# Substitutions in a minibinder against a winged helix-turn-helix regulator

The target is a winged helix-turn-helix transcriptional regulator from a Bdellovibrionales bacterium.

Target sequence: MAAVVVNKRQAKEVSEIFKSFSHPSRLLMLCRLSDGACSVQELQDACGLEQAPTSQFLARLRKEGRVVGERHGNQVLYSLTDPRMIELLKTLYRLYCDA

Starting binder sequence: SEEREEMIELIEEMREIHLDNLRSISEEASKSDNEEAEEVIAEAKEIIDKLERLDPEDTERAMEILFIFMAQIIPLLFRVVPLMMRRIRRRRRQ

Co-folded model of the target and the binder:
């Protein structure tokens, strides 16, 4: 594939998306979120993480507008807002993790 | 210029993001004791060494290098995921 020429705005947008993939644990959480809405507890269980770092990451994603939380009974279920991110994560997971 | 200085600042930020990801990849992979983990760690170290030599003042070249390495780092992240999943599954059985 030919090299992509990007301007400063585009480079910043791509780098912010890449930052969302930061750290393997955060990537694993994003992959679980791409599979459907889930609670903090479900993310902890799926990713082997403690509650505090899981909640901290979700708070950041929420502030960035990348997830929404919806109350369902006594818990909040989180889901990704951007269908392009969902498709990207599912594709990458299929290519590298299911092979 | 102001535009150039802003680009240099972006390049520095992108480099730090790359380095942070690579260090986290190495740390997570080191929790496994197998050949795949060793290969991931070695590849991450090679990229780290090259990123530390990046010249942010050469903005066009630096940006090209950062995009090239982004394409290399993403697969490393996803190679670590199966290692994590095996460890998580083992923990659940206990």
């Amino acid at each position: 594939m030919a090299a992509v020429v990007v301007n400063k705005r585009q480079a910043k947008e791509v780098s912010e998306i890449f930052k969302s993939f930061s750290h393997p644990s955060r990537l694993l959480m994003l992959c679980r979120l791409s599979d459907g809405a889930c609670s903090v507890q479900e993310l902890q269980d799926a990713c082997g993480l403690e509650q505090a770092p899981t909640s901290q990451f979700l708070a950041r994603l929420r502030k960035e507008g990348r997830v929404v939380g919806e109350r369902h009974g006594n818990q909040v279920l989180y889901s990704l807002t951007d269908p392009r991110m969902i498709e990207l994560l599912k594709t990458l997971y299929r290519l590298y993790c299911d092979a | 210029s102001e535009e150039r200085e802003e680009m240099i600042e972006l390049i520095e930020e992108m480099r730090e993001i790359h380095l942070d990801n690579l260090r986290s990849i190495s740390e997570e992979a080191s929790k496994s004791d197998n050949e795949e983990a060793e290969e991931v760690i070695a590849e991450a170290k090679e990229i780290i060494d090259k990123l530390e030599r990046l010249d942010p003042e050469d903005t066009e070249r630096a940006m090209e290098i950062l995009f090239i390495f982004m394409a290399q780092i993403i697969p490393l992240l996803f190679r670590v995921v199966p290692l994590m999943m095996r460890r998580i599954r083992r923990r659940r059985r206990q």

All structures and binding outcomes here are computed predictions rather than measurements.

## 1. R92K

The first mutant puts lysine in place of binder residue R92, which sits late in helix 3 and hydrogen-bonds to the backbone of target D45. Computed binding is unaltered, and the starting design remains the parent sequence. Lysine makes the same hydrogen bond, as one might expect of another long, positively charged donor.

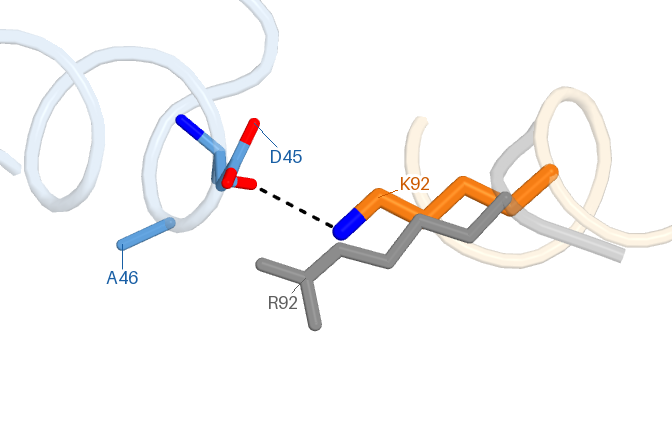
R92K beside target D45 and A46, with the old side chain gray, the new one orange and target residues blue. Throughout, dashed lines are the polar contacts of just the one model drawn; the text follows the consensus of the predictions, so the two can differ.

## 2. R92M

Methionine now replaces the same arginine, the partner of target D45. When R92M is introduced into the parent sequence, predicted binding is essentially unchanged, and the substitution is not kept. M92 cannot donate the hydrogen bond and only grazes D45, so that bond probably contributes little.

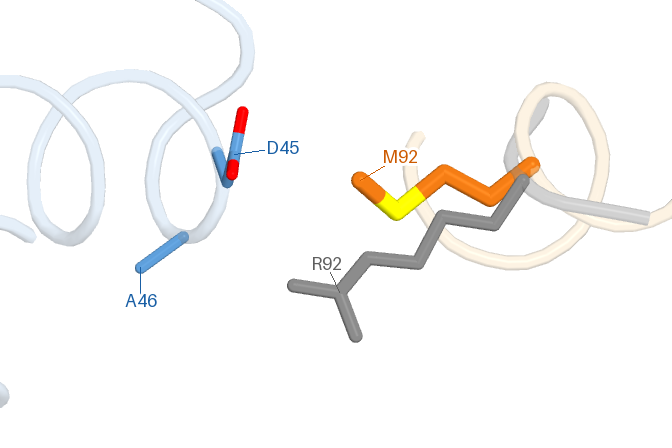
R92M beside target D45 and A46.

## 3. P82R

P82, within binder helix 3, rests against target C97 and here becomes arginine. The expected effect is stronger binding, and this mutant becomes the parent sequence. R82 hydrogen-bonds to the backbone of target Y96. Losing proline may matter as much or more: it has no backbone NH and tends to distort a helix.

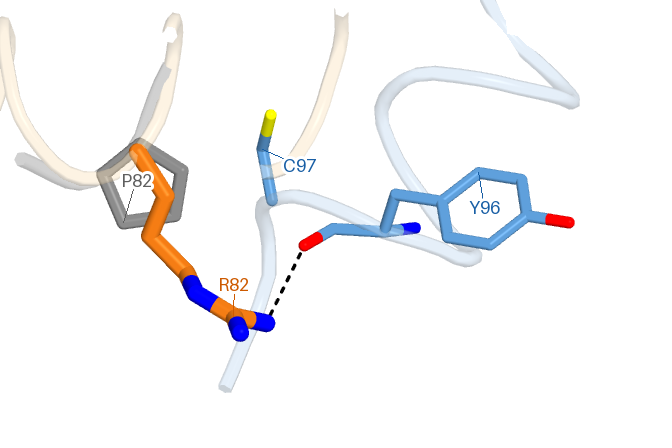
P82R with target Y96 and C97.

## 4. L10N

Asparagine replaces L10 of binder helix 1, which lies against target K8, A11 and K12. The modelled interface is less stable, so leucine stays. N10 makes no lasting contact with the target. A polar amide is probably a poor match for the nonpolar surface formed by alanine and the hydrocarbon stems of two lysines.

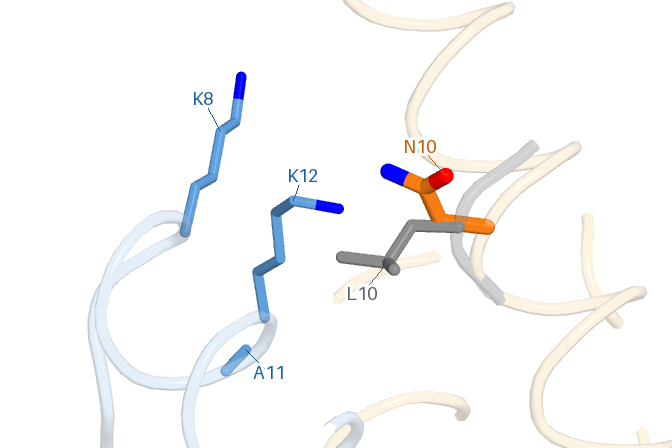
L10N with target K8, A11 and K12.

## 5. E46A

E46, in binder helix 2, has no stable contact with the target and is changed to alanine. The computed result is unaltered binding, and the parent sequence stands. Alanine makes no contact either, consistent with a position away from the interface.

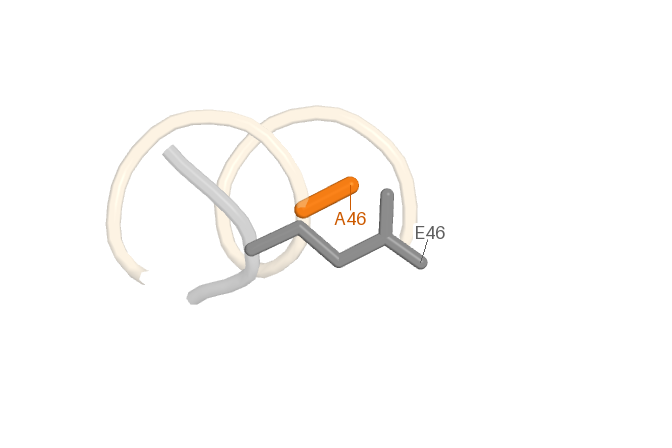
E46A, with no target residue near enough to draw.

## 6. V80F

V80 of binder helix 3 sits against target P24. When phenylalanine is introduced here, predicted binding is greatly weakened, and valine is retained. The mutant cannot be placed on the target with confidence, so its contacts are unknown. One possibility is that the space beside P24 is too tight for an aromatic ring.

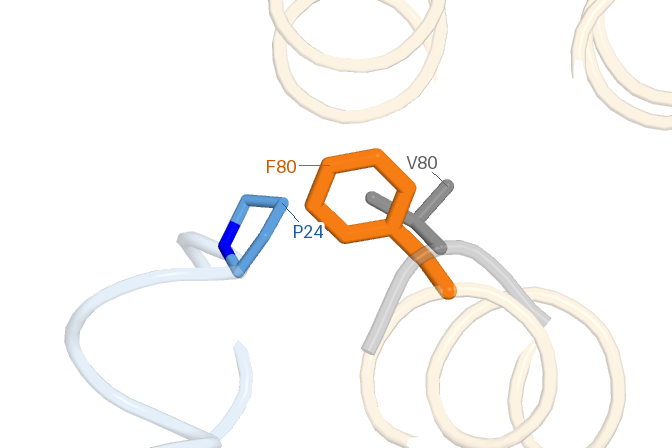
V80F with target P24.

## 7. L77W

Tryptophan replaces L77, a binder helix 3 residue touching target H23, P24 and L27. The expected effect is much weaker binding, and the mutant is set aside.

W77 keeps L27 but trades H23 and P24 for target F18 and F21. Binder I73 loses F18, while binder N21 shifts its hydrogen bonding from the backbone of target H23 to those of F18 and S22. The bulky indole seems to force its neighbours to rearrange.

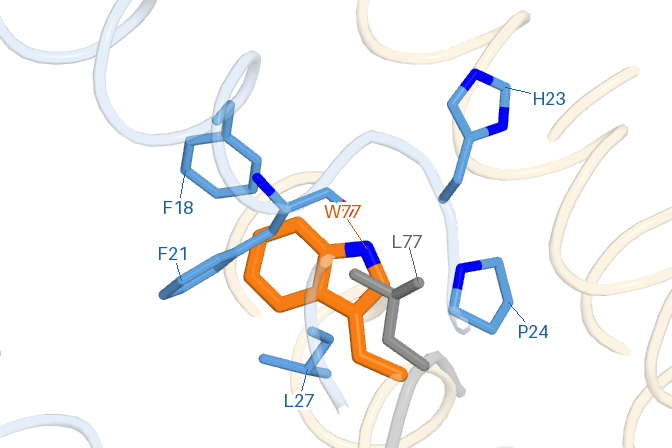
L77W among target F18, F21, H23, P24 and L27.

## 8. I88V

This substitution trims one carbon from I88 in binder helix 3, which contacts target C47 and G48. The interface is predicted to be about as stable as before, and the parent sequence keeps isoleucine. Valine only brushes target residues D45 through G48, suggesting that close packing at this edge adds little.

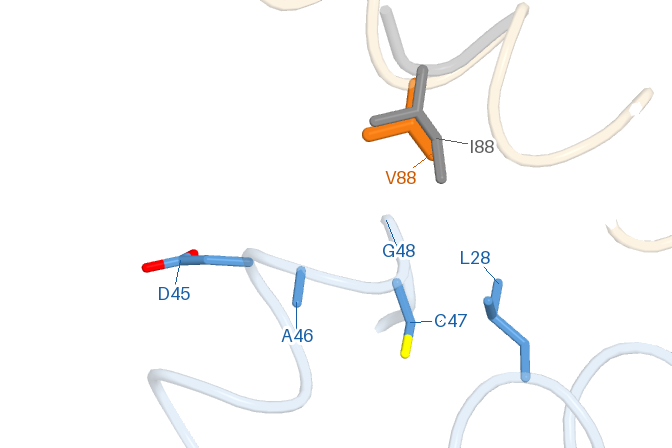
I88V near target L28, D45, A46, C47 and G48.

## 9. S24R

S24 of binder helix 1 touches target H23 and hydrogen-bonds to it. With arginine in its place, computed binding is weaker, so serine stays.

R24 preserves both interactions and also reaches target P24. However, binder L77 loses H23 and P24, and binder N21 loses its bond to the H23 backbone, though it now touches target F18. The long side chain may cost its neighbours more than it gains.

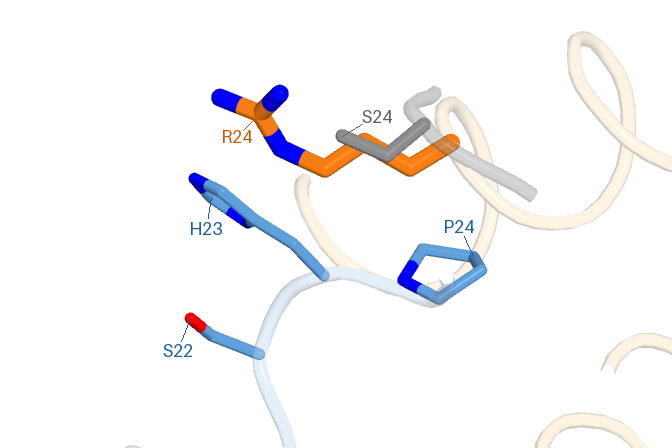
S24R with target S22, H23 and P24.

## 10. I74M

I74, in binder helix 3, leans on target F18. When methionine is introduced, predicted binding is weakened, and the substitution is dropped. M74 still meets F18, while binder F78 loses target C31. These contacts explain little, although the stiffer, branched isoleucine may hold the local packing better than flexible methionine.

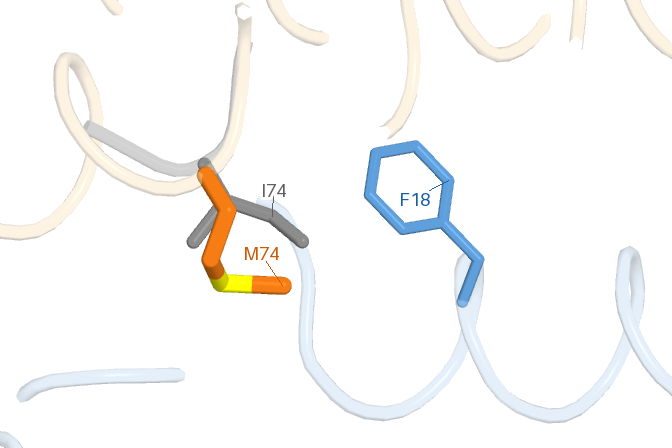
I74M with target F18.

## 11. E64D

Aspartate replaces E64, a binder helix 3 residue with no regular partner on the target. Binding is expected to be neither stronger nor weaker, and glutamate remains. D64 has the same charge and only skims target V4, apparently too lightly to matter.

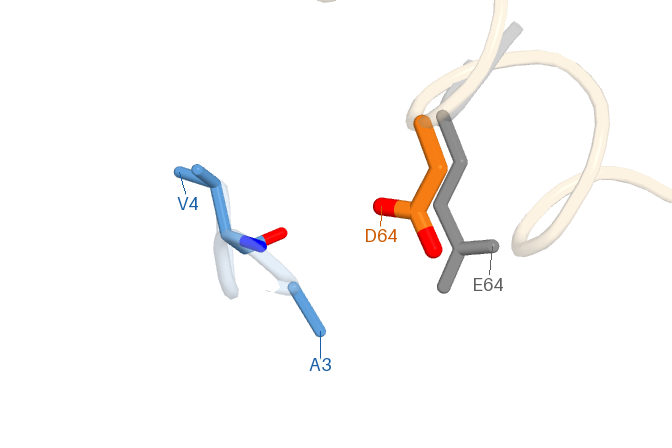
E64D near target A3 and V4.

## 12. L77F

This mutant puts phenylalanine at binder position 77, where leucine contacts target H23, P24 and L27. The modelled interface is far less stable, and leucine is kept.

F77 meets target F21, S22, P24 and L27. Binder S24 gains a hydrogen bond to the S22 backbone, but binder N21 loses its bond to target H23, and binder M84 loses target L28. Both aromatic replacements fare badly, which suggests that the site fits leucine's size and shape and that hydrophobicity alone is not enough.

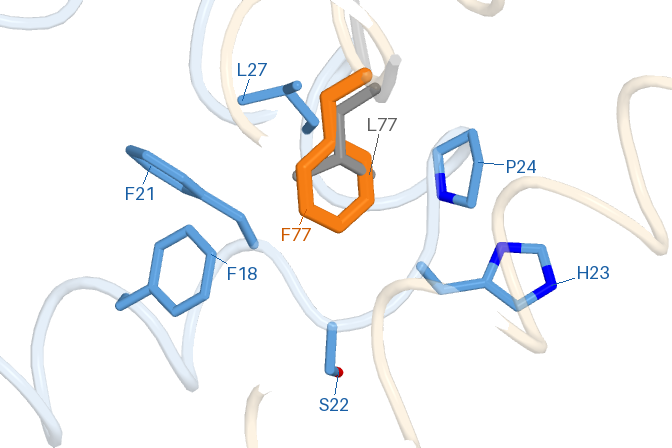
L77F among target F18, F21, S22, H23, P24 and L27.

## 13. N21S

Serine replaces N21 of binder helix 1, which touches target S22 and hydrogen-bonds to the backbone of target H23. Computed binding is much tighter, and N21S joins P82R in the parent sequence.

S21 still touches S22 and now bonds to its backbone. Binder I25 gains contact with target P24, and binder L77 with S22. In exchange, binder S24 loses its hydrogen bond to H23, and binder L77 and V81 lose target L27 and C97, respectively. The smaller side chain plausibly lets the helices settle around S22 and P24 while still satisfying a backbone polar group.

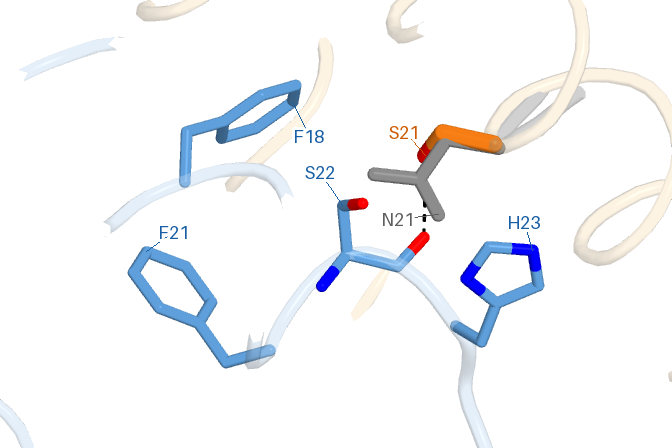
N21S with target F18, F21, S22 and H23.

## 14. S30A

S30, in binder helix 1, makes no persistent contact with the target. When alanine is introduced, predicted binding is essentially unchanged, and serine stays. A30 is also out of contact, and alanine's greater preference for helices brings no evident benefit.

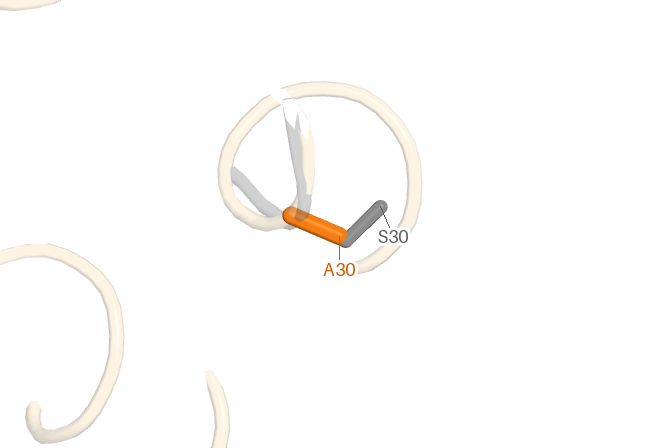
S30A, with no target residue close enough to show.

## 15. H18L

Leucine replaces binder H18, which lies in helix 1 against target F18. The expected effect is neither stronger nor weaker binding, so the parent sequence is retained. L18 also contacts F18, while binder M70 loses target V14 and binder I74 loses F18. Leucine may offset those losses by suiting the aromatic ring, or the shifts may simply be minor.

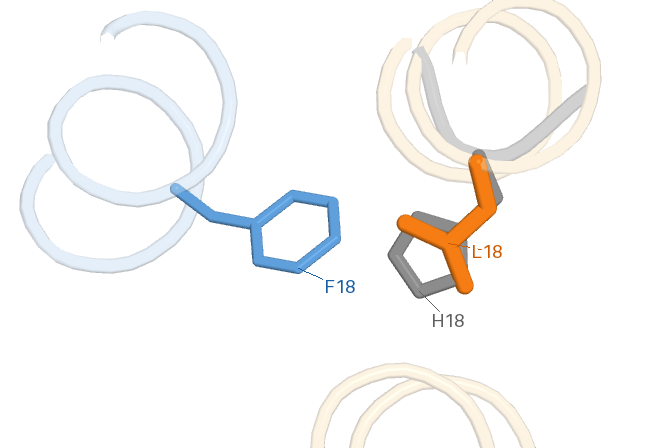
H18L with target F18.

## 16. R82Q

In the current parent sequence, binder R82 rests on target C97 and no longer shows its hydrogen bond to Y96. With glutamine there, the interface is predicted to be as stable as before, and arginine is kept. Q82 touches C97 too. The positive charge thus looks dispensable, supporting the idea that P82R helps mainly by removing proline.

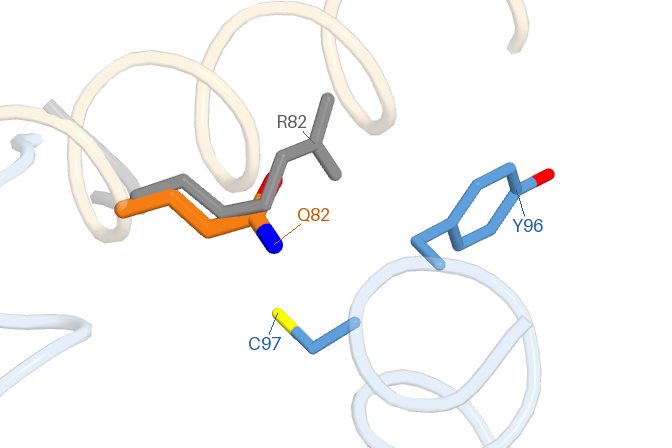
R82Q with target Y96 and C97.

## 17. D49E

D49, in binder helix 2, has no steady partner on the target and is lengthened to glutamate. Computed binding is unaltered, and the substitution is not adopted. E49 keeps the charge and likewise stays clear of the target, which probably explains the result.

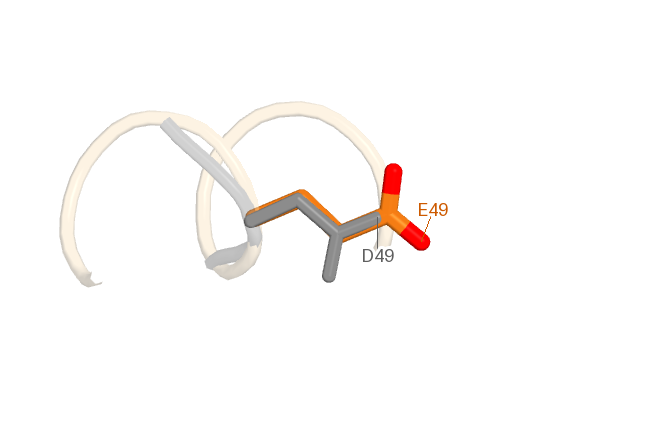
D49E, with no target residue within drawing range.

## What this target wants from a binder

The best design is the mutant from step 13, carrying N21S/P82R. It is predicted to bind far better than the starting design, and its interface is modelled with confidence.

Final binder sequence: SEEREEMIELIEEMREIHLDSLRSISEEASKSDNEEAEEVIAEAKEIIDKLERLDPEDTERAMEILFIFMAQIIPLLFRVVRLMMRRIRRRRRQ

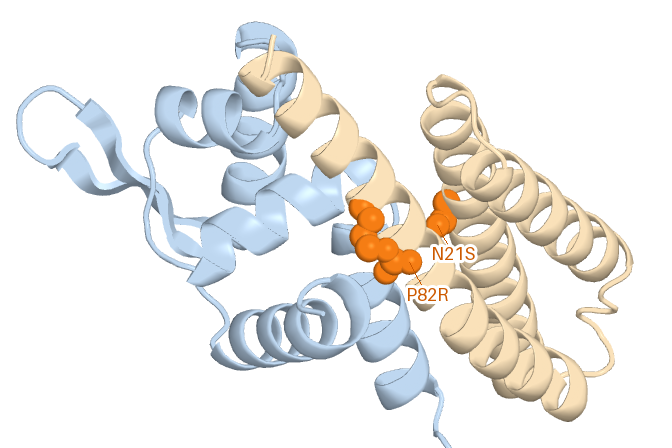
The final complex, with the target pale blue, the binder pale orange and the side chains of N21S/P82R as orange spheres.

The predictions favor an interface carried by binder helices 1 and 3. On helix 1, they prefer nonpolar leucine to asparagine at position 10, against target K8 and K12. They also favor small polar side chains at 21 and 24, beside target S22 and H23, with serine at 21 giving the largest predicted gain.

On helix 3, they favor branched aliphatic residues: I74 on target F18, L77 along target F21 to P24, and V80 against P24. Binder F78 and M84 also pack broadly, though neither is tested. Position 82 appears to need a helix-compatible residue, and arginine and glutamine serve about equally.

The substitutions tried at binder positions 18, 30, 46, 49, 64, 88 and 92 make little predicted difference. The choices to avoid are proline at 82, asparagine at 10 or 21, arginine at 24, methionine at 74 and, above all, aromatic rings at 77 or 80.